# Nanobody variants against a DinB family protein

The target was a DinB family protein from Flammeovirgaceae.

Target sequence: MTDIEPIKKNLKDGPLFLENMLKEIPEGLLKERRIKGKWSIHEHACHLVDVQQMINARFIKFRDEEKPEVKPYLPGTNVADDFLMELPLKETVAKFTEFREELLEIVADFDEQVWQKKVIHPEYEPFNPYIFLRHVMMHDHFHMYRIEESWLTNQAFLRIV

Starting nanobody, numbered sequentially along the chain: QVQLVETGGGLVQAGGSLRLSCAASGNTDDISGVGWYRQAPGKQRELVAAILVKGITGYADSVQGRFTISRDNAKNAVYLQMNSLTPEDTAVYFCNARVHGLSGGEPPYGYWGQGTQVTVSS

The predicted pose of the binder on its target:
């Protein structure tokens, strides 16, 4: 776990990376779903903020419970995700910094025992707060990659059919 | 597990107002936001208003400026204030609490209320 501090630094800088990339993107592209069946740039960016409440709540649960468990079942309907499309992009992305600062405050005092605490996860083995922290970093970069892909890829090379 | 109950629907004349309430119970810690949706007869369900846990709001174009979504954390409730109602606003209104899957991946899962009828007469 020698990479916890580098991961925290990357997480702290994540909102800046996203904000700077979005500033380069022409406004007309932001809400365009350029790849059939895939999110727009706007949806990906708003999603990164939307998911932060769950992420922060999970770290609190993992810290405070002796044998934390993530439950697999939620009552299932997938909505058409116009929820993300209706969020104001600039104001929403500005909240990413606040959520990320909260995350870093929540985990600031985690020791090795907390980072390695076994978390019962229905899909992943092993799973602990360290693995989840790294996963959050990878999740940021996955969506930022999709944003850049949707922006930079020439129309002729998009996977739309 | 989260349960949602919508209240405040009813019959109102055009130009009138209604306030819908979405009360949540159960474990609400993972809820990232709440959406109000509506479904008119023979139409697909559509989003009308959205609110994130930190107070960011968004609205469908058809309701912008007439509807206001708000949240009361102490009562664990989300409201939809609907002003200047027209017959086109007649629908069953549903609230949806957004939660994310185990990895934060796509798509999010959600809890739905059973809906409340809003009828706007001419």
């Amino acid at each position: 776990m020698t990479d916890i501090e580098p991961i925290k630094k990357n997480l702290k800088d994540g909102p800046l990376f996203l904000e700077n990339m979005l500033k380069e993107i022409p406004e007309g592209l932001l809400k365009e779903r350029r790849i059939k069946g895939k999110w727009s740039i706007h949806e990906h960016a708003c999603h990164l903020v939307d998911v932060q409440q769950m992420i922060n709540a999970r770290f609190i649960k993992f810290r405070d419970e002796e044998k934390p468990e993530v439950k697999p079942y939620l009552p299932g309907t997938n909505v058409a995700d116009d929820f993300l499309m209706e969020l104001p992009l600039k104001e929403t992305v500005a909240k990413f910094t606040e959520f990320r600062e909260e995350l870093l405050e929540i985990v600031a005092d985690f020791d090795e025992q907390v980072w390695q605490k076994k978390v019962i996860h229905p899909e992943y083995e092993p799973f602990n707060p360290y693995i989840f922290l790294r996963h959050v970093m990878m999740h940021d970069h996955f969506h930022m990659y999709r944003i850049e892909e949707s922006w930079l890829t020439n129309q002729a090379f998009l996977r739309i059919v | 597990q989260v349960q949602l109950v919508e209240t405040g629907g009813g019959l109102v004349q055009a130009g009138g107002s209604l306030r819908l309430s979405c009360a949540a119970s159960g474990n609400t810690d993972d809820i990232s936001g709440v959406g109000w949706y509506r479904q008119a007869p023979g139409k697909q369900r559509e989003l009308v208003a959205a609110i994130l846990v930190k107070g960011i709001t968004g609205y469908a174009d058809s309701v912008q400026g007439r509807f206001t979504i708000s949240r009361d954390n102490a009562k664990n409730a989300v409201y939809l204030q609907m002003n200047s109602l027209t017959p086109e606003d007649t629908a069953v209104y549903f609230c949806n609490a957004r939660v994310h899957g185990l990895s934060g991946g796509e798509p999010p899962y959600g809890y739905w209320g059973q809906g409340t009828q809003v009828t706007v007469s001419s």

All structures and binding outcomes here were predicted by computation, and none was measured.

## A50I and V99L

Binder A50, in CDR2, rested against target F83, while V99 in CDR3 had no stable partner. Enlarging both made the variant underperform the starting design badly in silico. No reliable pose emerged, possibly because isoleucine crowded F83.

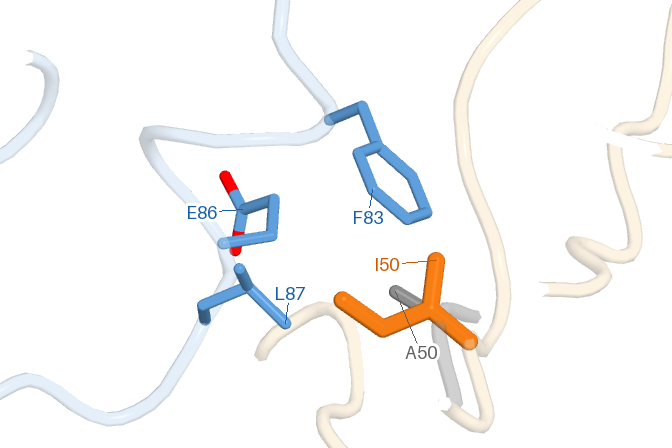
A50I near target F83, E86 and L87, with the old side chain gray, the new one orange and target residues blue. In every panel, a dashed line is a polar contact in that particular model; only those that persist from model to model count as bonds in the text.

## L52I and G101D

Binder L52 lay against target D50, F83 and L87, and G101 grazed target M54 and R58. This variant outperformed the start in silico and became the current lead. I52 kept the same partners, while D101 sat near the like charge of target E123. The contacts did not clearly explain the gain.

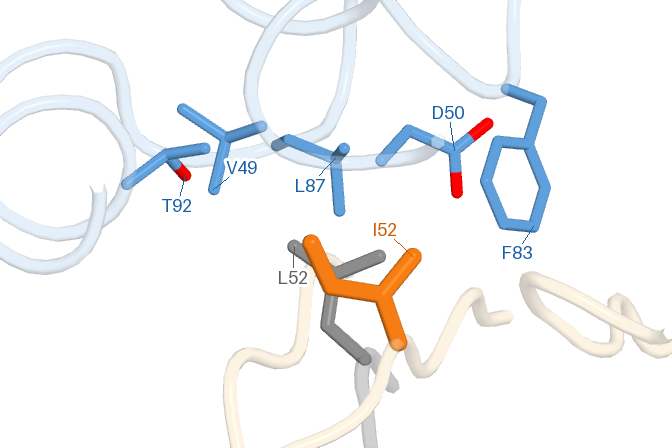
L52I beside target D50, F83 and L87.

## N27V, I52Y, V53H and P108G

Binder N27 hydrogen-bonded to target Y73, I52 occupied the F83/L87 patch, V53 met target Q53 and F99, and P108 skimmed target W39 and V79. In silico, the variant severely underperformed the current lead. Its placement was uncertain, and the rings introduced into CDR2 may have been too bulky.

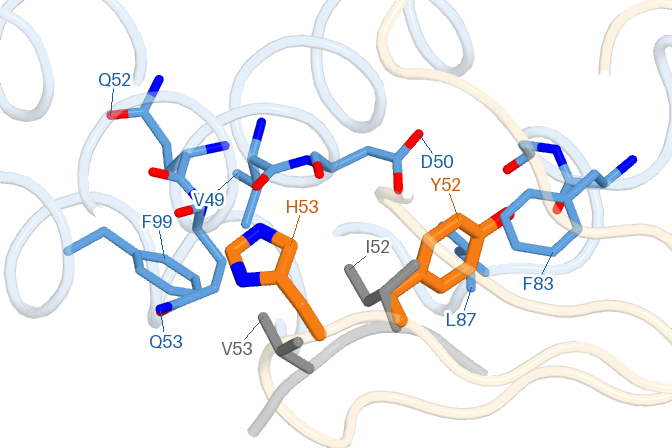
I52Y and V53H, overlaid on the earlier pose, near target D50, Q53, F83 and F99.

## G35M, A50T, N96Q and V99T

Binder G35 and N96 brushed target F83 and V79, respectively, while A50 touched F83 and V99 touched target Y73. The substitutions underperformed by a wide margin in silico. M35 and T50 both pressed on F83, T99 lost its contact, and binder S32 lost its hydrogen bond to target D50. Added bulk around F83 may have shifted the nanobody.

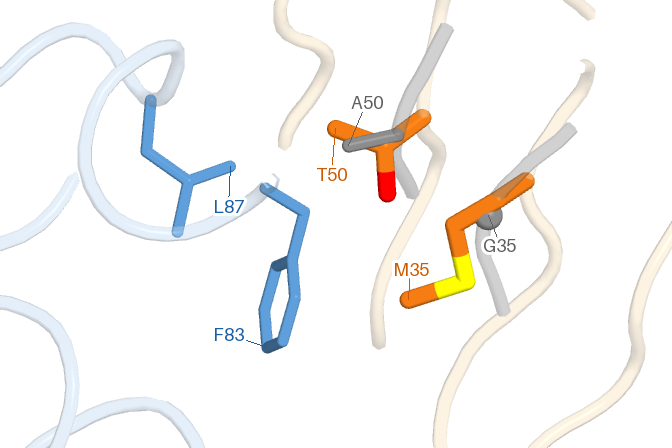
A50T and G35M beside target F83 and L87.

## G33Y, H100Y, S103G and P108Y

Binder H100 hydrogen-bonded to target D50 and touched V51. G33 and P108 made only glancing contacts, and S103 had no stable one. This combination greatly underperformed in silico. Y100 hydrogen-bonded to target H139, Y108 bonded to target H47 and D50, and Y33 reached target F83. However, binder L47 and A50 left F83, suggesting that the tyrosines displaced existing packing.

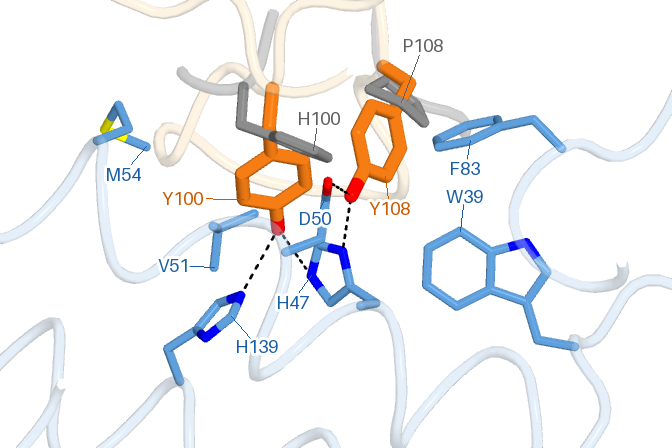
H100Y and P108Y among target W39, H47, D50 and H139.

## G58R, L102Q, P107R and Y109V

Binder L102 nestled among target M54, F132, H135 and H139. P107 touched target N78, Y109 touched target Y73 and P75, and G58 lay loosely by target E86. The result was heavy underperformance in silico, with no dependable pose. Placing polar glutamine in a largely hydrophobic site was one plausible cause.

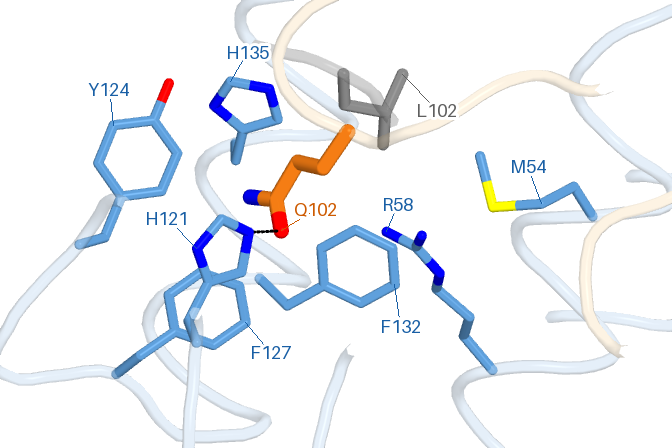
L102Q near target M54, F132 and H135.

## D29E, S32T, P107E and Y109H

Binder D29 lacked a stable partner, S32 hydrogen-bonded to target D50, P107 met target N78, and Y109 met target Y73 and P75. Together the substitutions outperformed the current lead in silico and were carried forward. The longer E29 formed a salt bridge with target K61, and T32 kept the D50 bond while adding packing on target V51. E107 and H109 touched less than their predecessors, but binder E106 engaged target K38 and W39. No substitution could be credited alone.

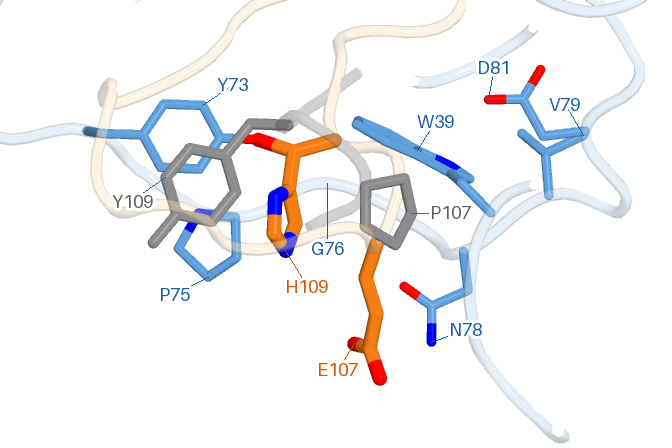
Y109H and P107E near target Y73, P75 and N78.

## K54R and I56L

Binder K54 formed salt bridges with target E98 and E102 and lay along K95 and F99. I56 touched target P88, T92 and K95. Though conservative, the pair underperformed in silico. R54 kept the salt bridges but left K95, L56 traded P88 for target E91, and binder R98 lost its salt bridge to target D81. Side-chain shape may have mattered even with charge preserved.

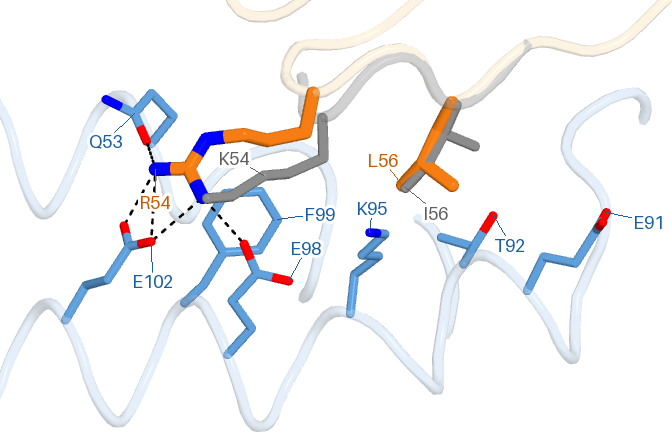
K54R and I56L beside target T92, K95, E98 and E102.

## A50Y, K54N, Y59R and R98I

Binder A50 and R98 both contacted target F83, with R98 also pairing with target D81. K54 held its salt bridges, and Y59 grazed target E86. In silico this variant underperformed drastically and yielded no trustworthy pose. Crowding at F83 and removing arginine from an acidic region were both possible causes.

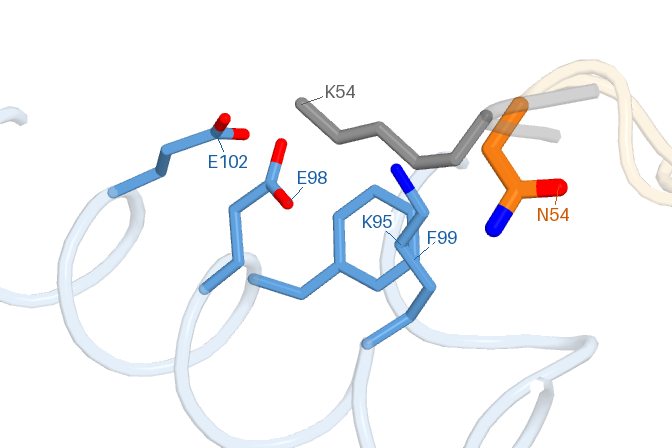
K54N near target K95, E98, F99 and E102.

## L102M and G110D

Binder L102 packed among target V51, M54, I55, F132 and H139, while G110 skirted target G76 and T77. The variant underperformed in silico. M102 gained packing on target H135 and V136 but lost V51 and F132, and D110 met target V79. Branched leucine perhaps fitted this site better than flexible methionine.

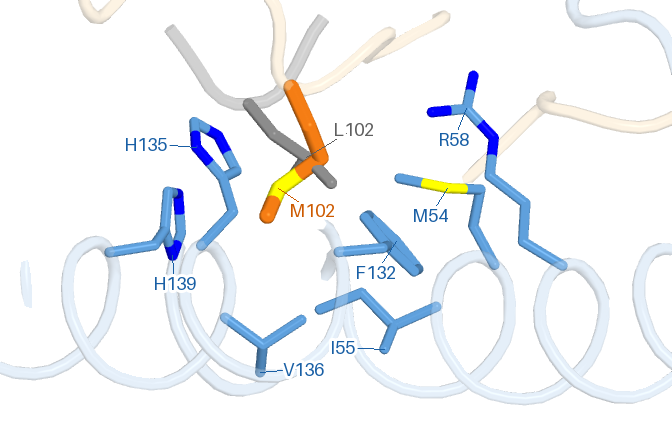
L102M among target M54, I55, F132 and H135.

## G58D and L102F

Binder G58 lay lightly against target E86, L87 and P88, and L102 filled its hydrophobic site. Changing both led to pronounced underperformance in silico. D58 pressed against target E86, probably an unfavorable meeting of negative charges. F102 lost target F132, and binder E106 lost its hydrogen bonds to target W39.

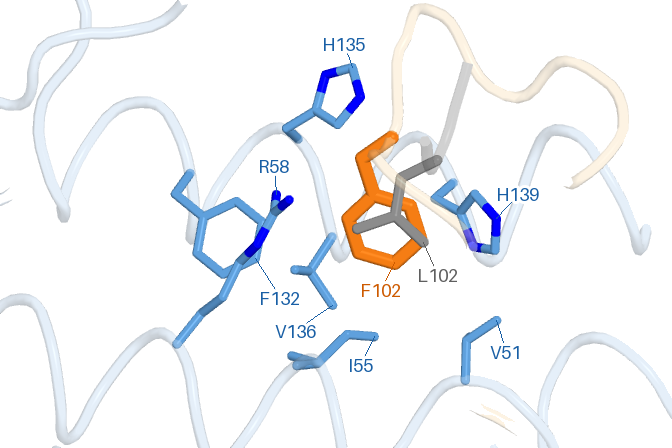
L102F among target V51, I55, F132 and H139.

## T32K, I52P, R98Y and H100S

Binder T32 and I52 contacted target D50, I52 and R98 contacted target F83, and H100 met target H47 and V51. The variant underperformed sharply in silico. No credible pose remained, probably because several central contacts were disturbed at once.

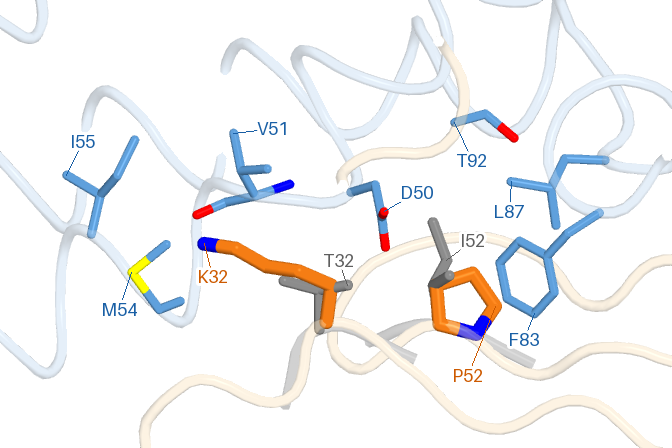
I52P and T32K, overlaid on the earlier pose, near target D50, V51 and F83.

## E29D and P108V

Binder E29 paired with target K61, and P108 rested on target V79. The variant roughly matched the current lead in silico and was not kept. D29 lost the salt bridge, while V108 met target W39. Either the bridge contributed little or the changes offset each other.

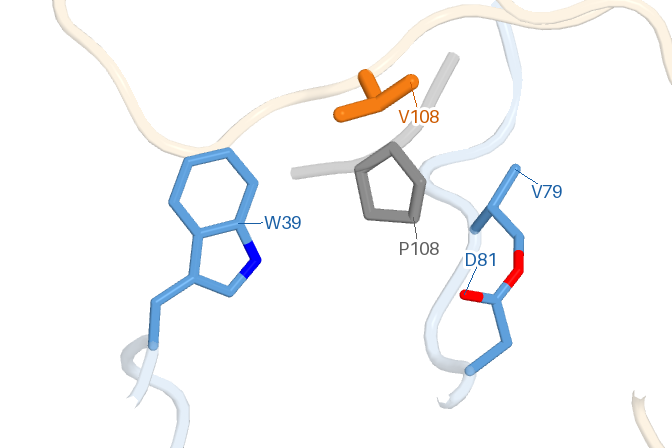
P108V near target W39, V79 and D81.

## K54G and P108T

Binder K54 still bridged to target E98 and E102, and P108 still touched target V79. This pair outperformed in silico, becoming the current lead. G54 gave up the salt bridges, while T108 packed on target D81 and formed a backbone hydrogen bond with target N78. Binder I52 also reached target V49. Replacing proline may have let CDR3 settle against the target loop, although the glycine could also have helped.

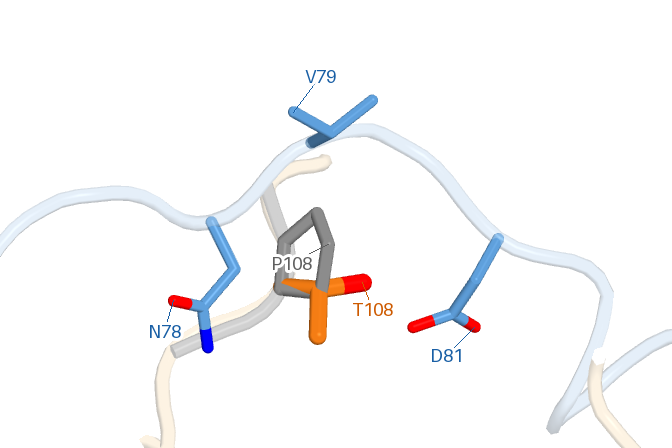
P108T beside target N78, V79 and D81.

## Y59Q, N96S, E106L and G110Y

Binder E106 touched target K38, W39 and H44 and hydrogen-bonded to the W39 backbone. Y59, N96 and G110 made only faint contacts. The set underperformed in silico. L106 moved to target F142, Y110 bonded to target T77 and D81, and binder L102 lost target V51. The new contacts apparently did not compensate for those surrendered.

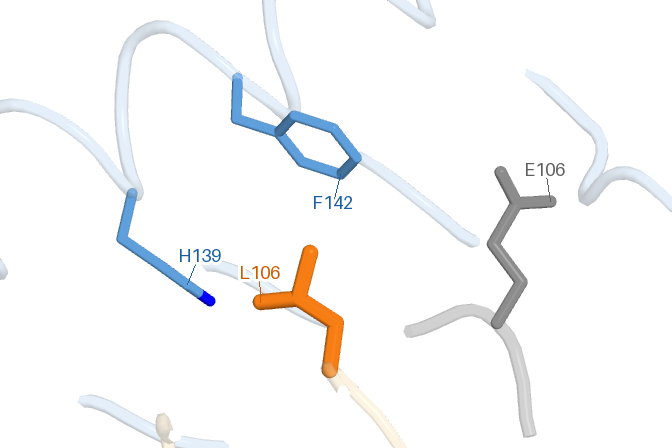
E106L near target H139 and F142, with the old binder overlaid on the new pose.

## V53G and G110A

Binder V53 touched target Q53, and G110 brushed target P75 and N78. In silico the variant performed about level with the current lead, which was retained. Both new residues made little contact, suggesting that the V53 side chain was dispensable.

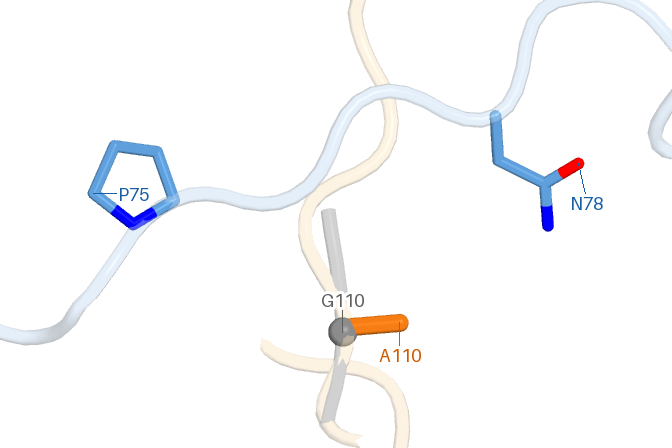
G110A near target P75 and N78.

## G33S and G104M

Binder G33 grazed target D50 and F83, and G104 grazed target H139, F142 and H143. Adding side chains to both underperformed in silico. S33 hydrogen-bonded to D50 and M104 packed on target M138, H139 and F142, while binder E29 lost packing on target K61. The contacts offered no clear explanation, though the glycines may have permitted useful backbone shapes.

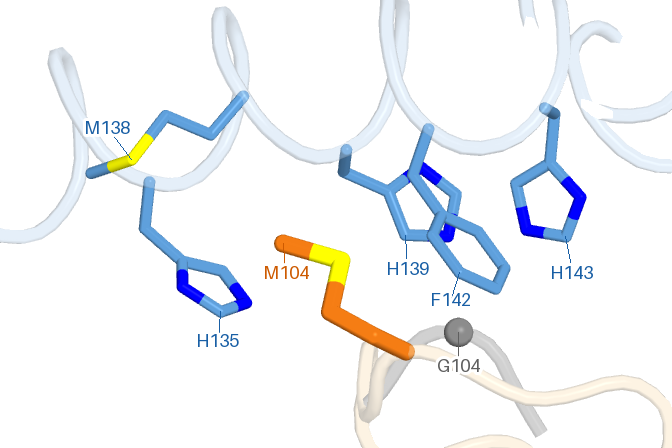
G104M beside target M138, H139 and F142.

## The resulting design

The best design carried D29E, S32T, L52I, K54G, G101D, P107E, P108T and Y109H. It far outperformed the start in silico, with a confidently predicted interface.

Final sequence: QVQLVETGGGLVQAGGSLRLSCAASGNTEDITGVGWYRQAPGKQRELVAAIIVGGITGYADSVQGRFTISRDNAKNAVYLQMNSLTPEDTAVYFCNARVHDLSGGEETHGYWGQGTQVTVSS

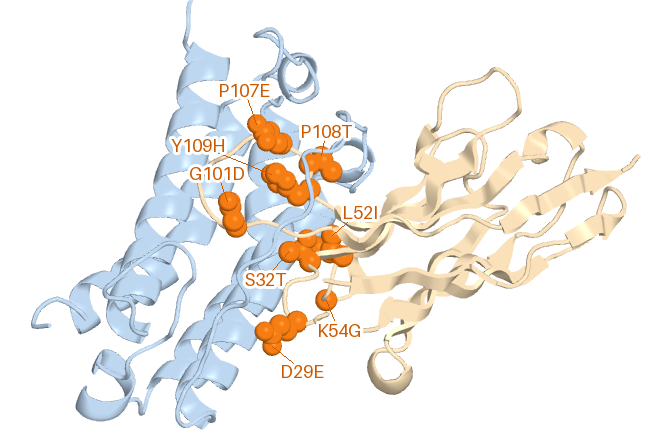
The final complex, with the target pale blue, the binder pale orange and side chains differing from the start as orange spheres.

## What the predictions favored

The predictions favored compact hydrophobic packing on target F83 and L87, supplied by binder A50 and I52 and supported by framework L47. Leucine at binder 102 suited the site formed by target V51, M54, I55 and F132. Target D50 was met by a hydroxyl from binder T32 and a positive charge from R98, with H100 packing on neighboring V51.

Around this core, the favored design placed binder E106 at target K38 and W39, T108 along target N78 and D81, and I56 against target T92 and K95. Acidic binder residues 29 and 30 faced target K61 and R58, although the K61 bridge was not shown to be necessary. Binder positions 53 and 54 tolerated glycine.

The predictions disfavored variants with larger residues at binder 33 or 50, replacements for R98, H100 or L102, or an acid at binder 58 beside target E86. Because substitutions always came in groups, these preferences remained inferences, and extra contacts alone did not ensure better predicted binding.